Nanobody variants against a streptococcal surface anchored protein

A helical surface lined with lysines poses a mixed chemical problem: each positive charge sits on a flexible hydrocarbon stem, so a binder meets charged and nonpolar atoms side by side. Here that surface belongs to a surface anchored protein from Streptococcus, and the binder is a 118-residue nanobody.

Target sequence, possibly a single domain: MSLQIKLKKLAKELSKLLKDSNLETVDKDVLENSQKELQKAVLFLADEKGSEHTEAEVIDNLKEVIAKLKANA

Starting nanobody: EVKLVESGGGLVQPGGSLRLSCAASGFTFSDYDMGWYRQTPGKQRDLVADISTTDIAAYGDSVKGRFTISRDNTKNTVYLQMNSLKPEDTAVYYCAALDDDTDLPAYWGQGTQVTVSS

The predicted pose of the binder on its target:
């Protein structure tokens, strides 16, 4: 699975978690960081040449925030 | 009956812009990822861009930075804004509704021709 396909799948998962989950019980810092990392992924998917981050870096950050959201729910 | 109807194609000069629209009916639009594909004669249909039910967009390498996919679930419509057009963008553009399990097209529109002529 290419890194771009993996990045897209993680961004879709995070977006659904932020939309569908009960966020009232989630730590405010976890929510803010999750939205920030999603925004980085969206920008990367739209224009890799304009991104200040590597694809692997964005993927790793998405995995981390997804794990924190699932643990903090 | 599932129906996807593309519009907005035409003839444009290099460097120009076009906006394609795809009106959808016959299914719950907000439940489907949507995509734009293009095809030149003798070749397979290539992914141009797709957009998830939660607005996560992705693009083929040759169009990143120039094309923008968007969707409006209240109008059951997906769009492709095409800027900085090049002769190699000349193709028939197809709208597709994507299968959730495979991320591959399950339904296709009839296509709209885009011609970029120098």
């Amino acid at each position: 699975m290419s890194l771009q396909i993996k990045l897209k799948k993680l961004a879709k998962e995070l977006s659904k978690l932020l939309k569908d989950s009960n966020l009232e019980t989630v730590d405010k810092d976890v929510l803010e960081n999750s939205q920030k990392e999603l925004q980085k992924a969206v920008l990367f998917l739209a224009d890799e040449k304009g991104s200040e981050h590597t694809e692997a870096e964005v993927i790793d950050n998405l995995k981390e925030v997804i794990a924190k959201l699932k643990a903090n729910a | 009956e599932v129906k996807l109807v593309e519009s907005g194609g035409g003839l444009v000069q290099p460097g120009g812009s076009l906006r394609l629209s795809c009106a959808a009916s016959g299914f719950t639009f907000s439940d489907y990822d949507m995509g734009w594909y293009r095809q030149t004669p003798g070749k397979q249909r290539d992914l141009v861009a797709d957009i998830s039910t939660t607005d996560i967009a992705a693009y083929g390498d040759s169009v990143k930075g120039r094309f923008t996919i968007s969707r409006d679930n209240t109008k059951n419509t997906v769009y492709l804004q095409m800027n900085s057009l090049k002769p190699e963008d000349t193709a028939v553009y197809y709208c597709a509704a994507l299968d959730d399990d495979t991320d591959l097209p399950a339904y296709w529109g009839q296509g709209t021709q885009v011609t970029v002529s120098s």

None of these binders has been made or assayed, and all structures and binding effects are predictions. Numbering is sequential along each chain and follows no antibody scheme. Every swap is made in the template, meaning the best nanobody so far, initially the starting design.

The first variant swaps Tyr59 to Val in CDR2. The tyrosine rests against target Ala46 and has a backbone hydrogen bond with target Gln4. Predicted binding after the swap is weaker, and no reliable pose emerges. Valine may be too short to replace the ring's packing.

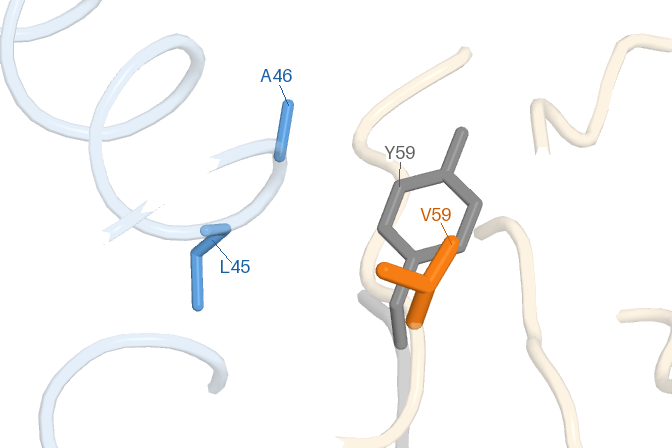
Tyr59 to Val overlaid on the template pose near Leu45 and Ala46, with the old side chain gray, the new one orange and target residues blue. These views use one predicted model apiece and draw its polar contacts as dashes; the text follows the consensus of the predictions, so the two can differ.

Asp33 in CDR1 forms a salt bridge with target Lys12. Logged Asp33 to Trp. Predicted affinity for the target: worsened. The complex cannot be modelled with confidence, but lost charge and added bulk are both plausible causes.

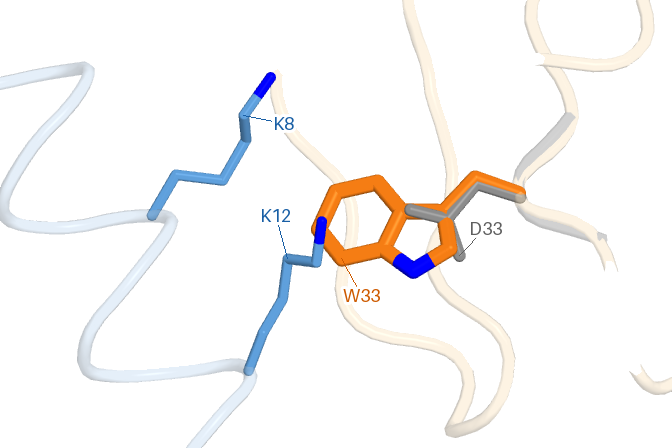
Asp33 to Trp on the template pose, with target Lys8 and Lys12.

Ser52 to Gly removes a small CDR2 side chain that lies against target Lys12. Put simply, the swap is expected to make this binder stick less tightly. Its placement is uncertain; glycine may give up packing while making the loop more flexible.

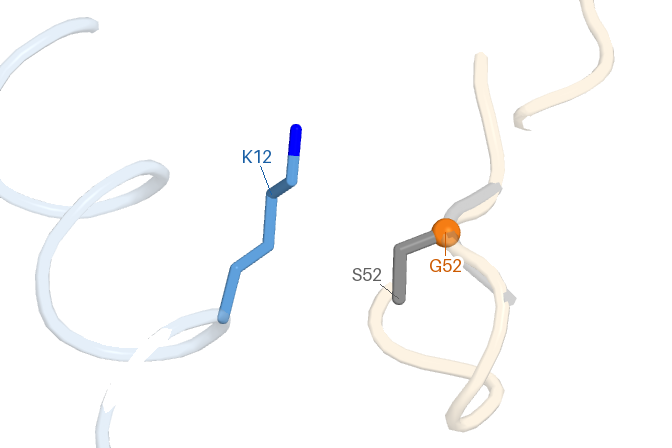
Ser52 to Gly on the template pose, with target Lys12.

Asp103 to Thr replaces a CDR3 carboxylate paired with target Lys12. For this variant, computed affinity relative to the template falls. No dependable pose results, though a neutral hydroxyl is probably a poor substitute for a negative charge beside lysine.

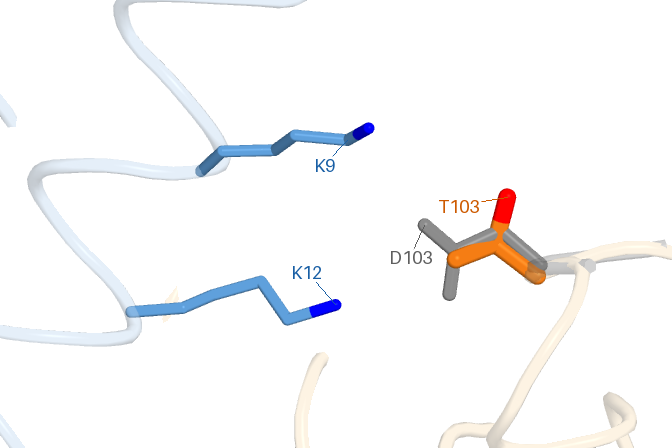
Asp103 to Thr on the template pose, with target Lys9 and Lys12.

Thr54 to Gln alters a CDR2 residue that hydrogen bonds to target Ser15 through both backbone and side chain. With glutamine present, the binder's hold is predicted to loosen. The new contacts are unresolved, but the longer side chain may overshoot a partner that threonine's hydroxyl reaches neatly.

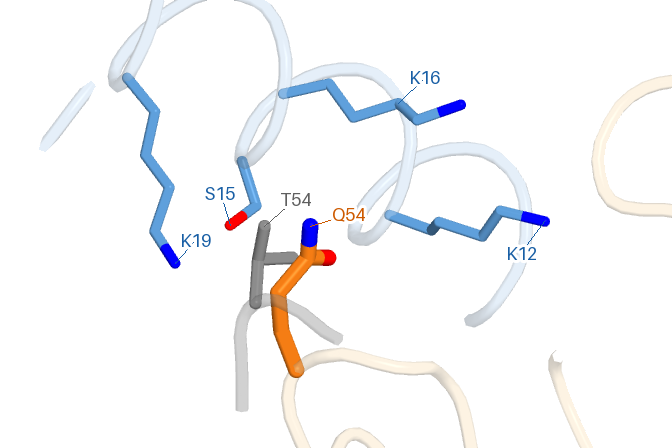
Thr54 to Gln, with target Lys12, Ser15, Lys16 and Lys19.

Ile56 to Ser changes a CDR2 residue nestled against target Ala11, Lys12 and Ser15. Modelled binding after the swap is weaker, with no trustworthy pose. Small, polar serine presumably cannot cover this stretch of helix as isoleucine does.

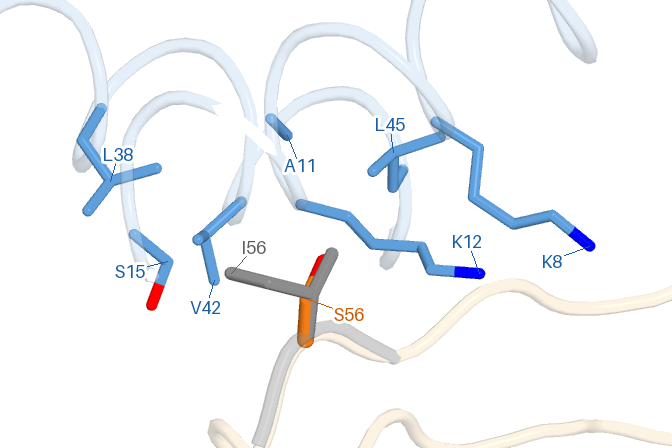
Ile56 to Ser on the template pose, with target residues including Ala11, Lys12 and Ser15.

Asp50 in CDR2 makes a salt bridge to target Lys8. Logged Asp50 to Tyr. Computed affinity: worsened. The binding geometry is uncertain, but the phenol ring likely forfeits the ion pair and may crowd the lysine.

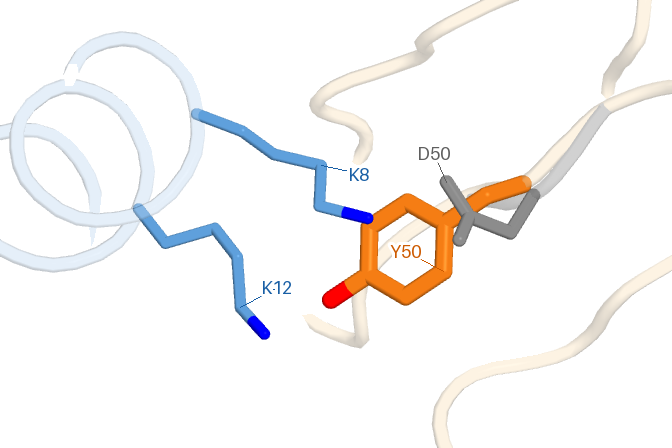
Asp50 to Tyr on the template pose, with target Lys8 and Lys12.

Ile56 to Arg puts a long, charged side chain where isoleucine meets target Ala11, Lys12 and Ser15. The swap is predicted to make the binder stick less tightly, and no convincing pose appears. Repulsion from target lysines may contribute, although the serine result suggests a broader need for nonpolar packing here.

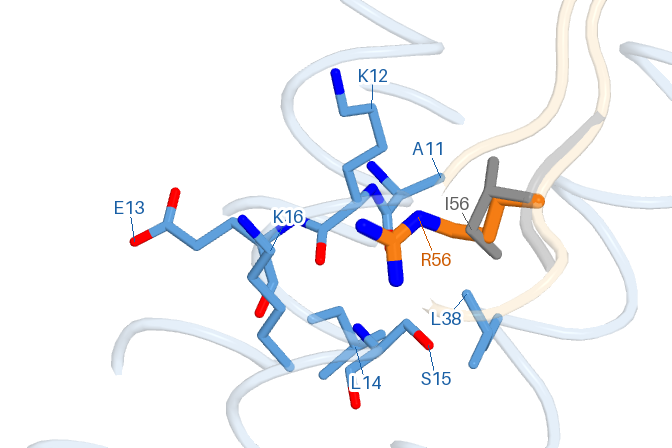
Ile56 to Arg on the template pose, with target residues including Ala11, Lys12, Ser15 and Lys16.

Thr54 to Gly removes the hydroxyl that bonds to target Ser15. For this variant, predicted affinity relative to the template falls, and the pose is unsettled. Since glutamine also fares worse, the position seems to suit threonine's short polar reach.

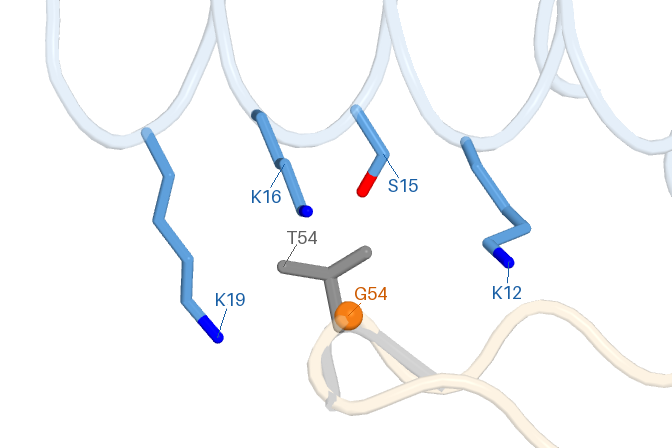
Thr54 to Gly on the template pose, with target Lys12, Ser15, Lys16 and Lys19.

Ala58 to Phe enlarges a CDR2 side chain that touches target Lys8. Provided phenylalanine is present, the binder's hold is expected to tighten greatly. The ring contacts target Gln4, Ile5, Lys8 and Leu45, and binder Asp103 gains a salt bridge to target Lys8. The ring probably buries a largely nonpolar patch beyond the reach of alanine's methyl group. This variant becomes the template.

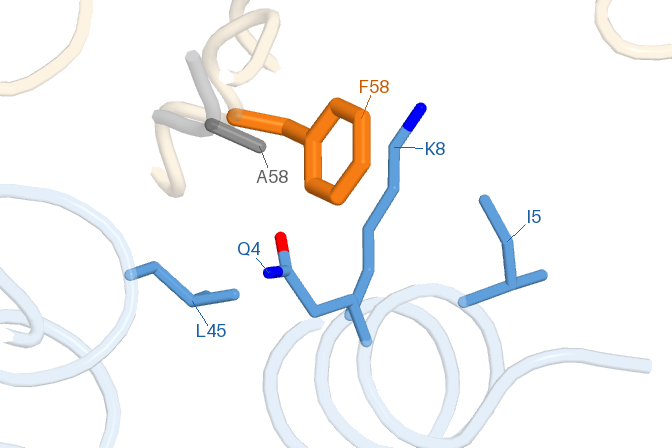
Ala58 to Phe, with target Gln4, Ile5, Lys8 and Leu45.

Ser52 to Gln lengthens the side chain lying against target Lys12. Predicted binding after the swap is much weaker. Glutamine keeps that contact and hydrogen bonds to the backbone of target Lys8. Binder Asp100 gains a salt bridge to target Lys12, and binder Asp101 a backbone hydrogen bond with target Lys9. However, binder Thr54 loses its hydrogen bond to target Ser15, and binder Ile56 leaves target Lys12 and Ser15 for Val42. The larger residue seems to unseat CDR2, at a cost the added bonds do not repay.

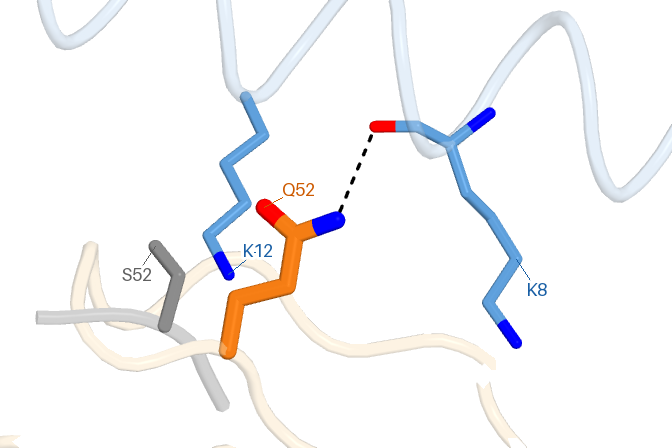
Ser52 to Gln, with target Lys8 and Lys12.

The template's Phe58 covers target Gln4, Ile5, Lys8 and Leu45. Logged Phe58 to Asp. Predicted affinity: sharply worsened, with no reliable pose. Even beside a lysine, this spot appears to favor nonpolar surface over negative charge.

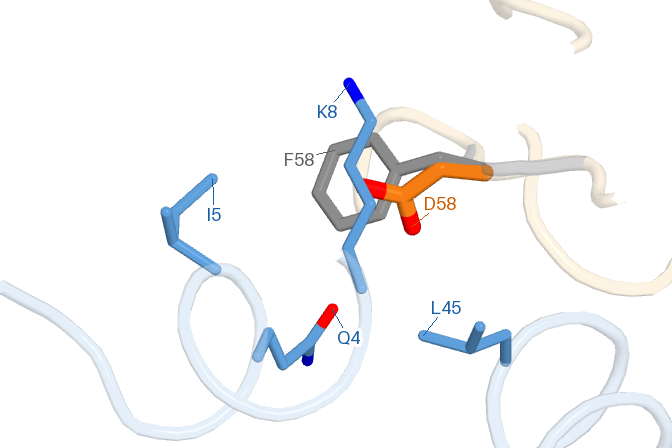
Phe58 to Asp on the template pose, with target Gln4, Ile5, Lys8 and Leu45.

The next variant combines Asp55 to Gly with Phe58 to Ala, both in CDR2. Asp55 has no persistent target contact, while Phe58 covers the patch around target Ile5 and Leu45. Put simply, the pair is expected to make the binder stick far less tightly. Its pose is uncertain. Given the earlier comparison of alanine and phenylalanine, losing the ring could suffice, but the glycine's effect is not isolated.

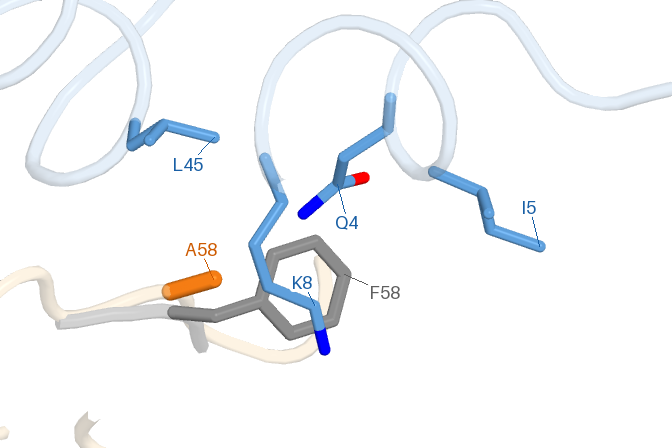
Phe58 to Ala, with target Gln4, Ile5, Lys8 and Leu45.

Ile56 to Leu moves the branch point of the side chain touching target Ala11, Lys12 and Ser15. For this variant, computed affinity relative to the template falls. Leucine retains only the Ser15 contact, and the binder shifts. Its Asp33 gains packing with target Lys12, while its Asp50 packs against target Lys8 and pairs with Lys12. Binder Phe58 and Lys64 lose contacts with target Gln4, and binder Tyr59 leaves target Ala46. Shape apparently matters here as well as hydrophobicity.

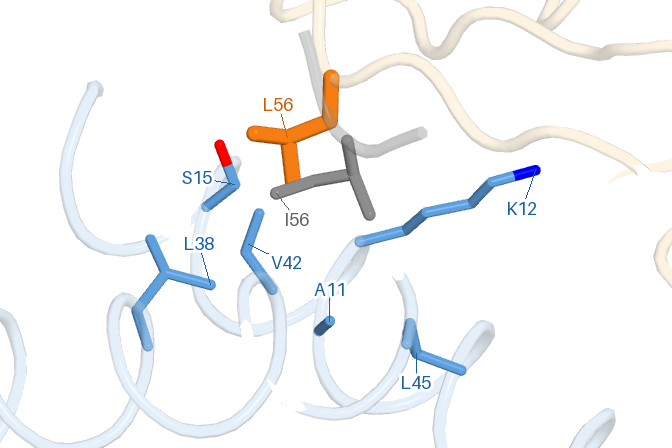
Ile56 to Leu, with target Ala11, Lys12, Ser15, Leu38, Val42 and Leu45.

Ala106 to Ile enlarges a CDR3 residue with no lasting target contact. With isoleucine present, the binder's hold is predicted to tighten. The new residue makes no steady contact either, so direct packing does not explain the result. Binder Asp100, however, gains a backbone hydrogen bond with target Lys12 and salt bridges to target Lys12 and Lys16, perhaps because isoleucine helps position the loop. The swap joins Phe58 in the template.

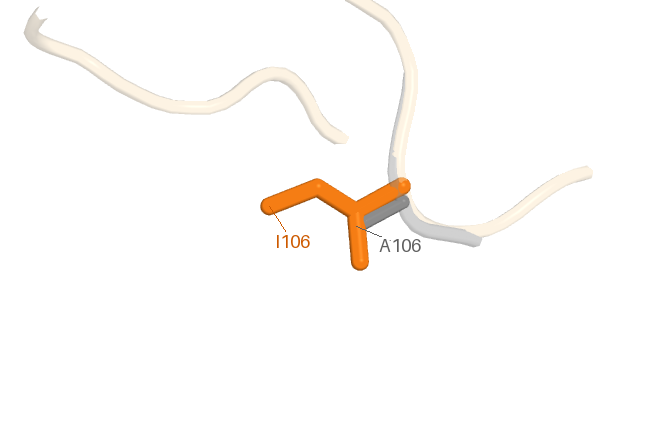
Ala106 to Ile, with no target residue close enough to draw.

Asp33 to Glu comes together with Thr53 to Ile. Asp33 pairs with target Lys12, while Thr53 in CDR2 only grazes target Lys16. Modelled binding after these swaps is stronger. Glu33 bridges target Lys8 and Lys12, Ile53 lies against target Lys16, and binder Asp103 adds a salt bridge to target Lys9. Longer acidic reach and better cover of a lysine stem may both help, though neither swap is tested alone. Both enter the template.

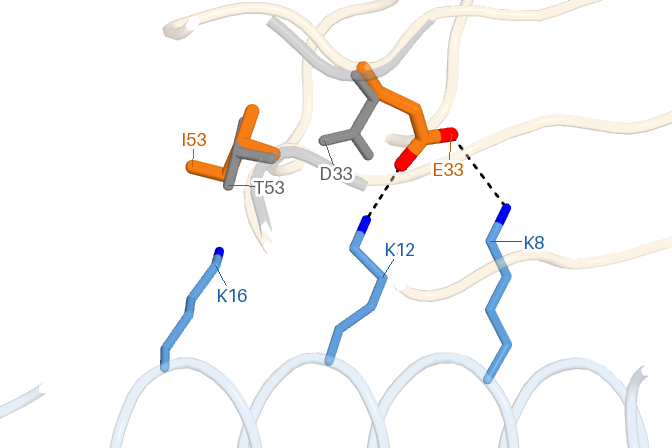
Asp33 to Glu and Thr53 to Ile, with target Lys8, Lys12 and Lys16.

Binder Asp103 now forms salt bridges with target Lys8, Lys9 and Lys12. Logged Asp103 to Asn. Predicted affinity: greatly worsened, with no credible pose. Asparagine is nearly the same size but neutral, so this result, like that for threonine, points to charge as the requirement.

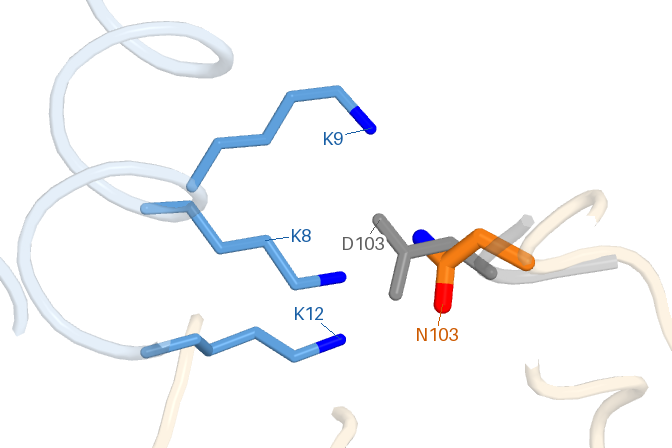
Asp103 to Asn on the template pose, with target Lys8, Lys9 and Lys12.

Phe58 to Gly is paired with Asp100 to Thr. The ring contacts target Gln4, Ile5, Lys8 and Leu45, and the CDR3 aspartate engages target Lys12 and Lys16. Together, the swaps are predicted to make the binder stick far less tightly. Gly58 merely brushes target Lys8, and Thr100 scarcely reaches target Lys12. Binder Glu33, Ile53 and Asp61 lose contacts with target Lys8, Lys16 and Gln4, respectively, although binder Thr54 gains a backbone hydrogen bond with target Ser15. Lost packing and lost charge may both contribute, in unknown shares.

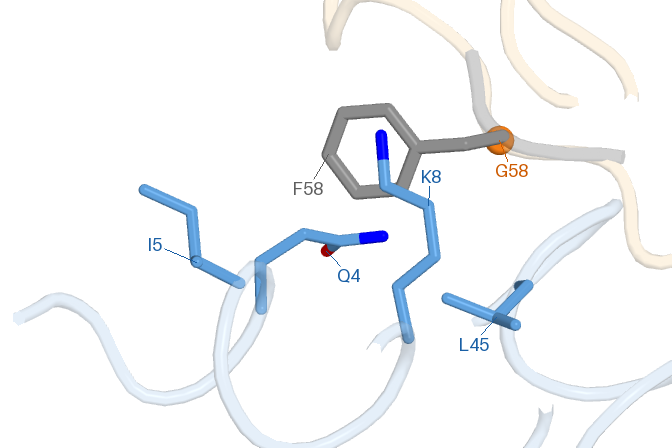
Phe58 to Gly, with target Gln4, Ile5, Lys8 and Leu45.

The best design overall carries Asp33 to Glu, Thr53 to Ile, Ala58 to Phe and Ala106 to Ile. Its predicted binding is far better than that of the start, and its interface is modelled with confidence.

Final nanobody: EVKLVESGGGLVQPGGSLRLSCAASGFTFSDYEMGWYRQTPGKQRDLVADISITDIAFYGDSVKGRFTISRDNTKNTVYLQMNSLKPEDTAVYYCAALDDDTDLPIYWGQGTQVTVSS

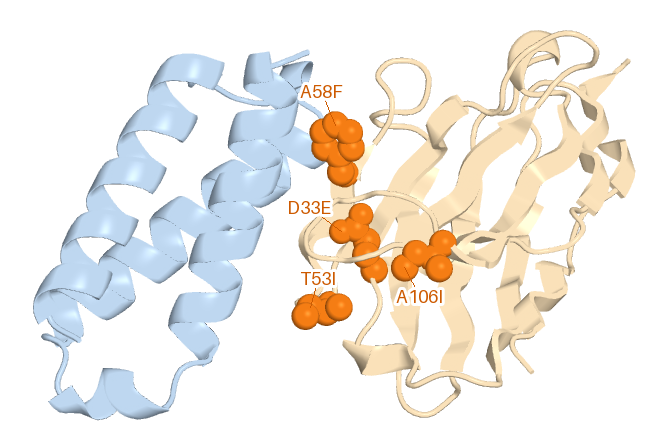
The final complex, with the target pale blue, the binder pale orange and side chains that differ from the start as orange spheres.

For this target, the predictions favor a binder that meets lysine tips with acids and the surface between them with fitted nonpolar groups. Binder Glu33, Asp50, Asp100 and Asp103 supply the charge for target Lys8, Lys9, Lys12 and Lys16. A large hydrophobic ring at binder position 58 covers the patch around target Ile5 and Leu45. Elsewhere in CDR2, the favored residues are a small serine at 52, a hydrogen-bonding threonine at 54 and isoleucine at 56, with Ile53 supported only in company with Glu33. Binder Ile106 appears to help indirectly.

Binder Tyr59 and Gly65 meet target Ala46, while framework Asp61 and Lys64 engage target Gln4 and Glu48; of these, only Tyr59 is varied, and the ring is preferred to valine. The predictions argue against neutralizing Asp103, replacing the acids at 33 or 50 with aromatics, shrinking or charging 56 or 58, and putting glycine or glutamine at 52 or 54. Even leucine for Ile56 is disfavored, so apparently conservative swaps also need care on this helix.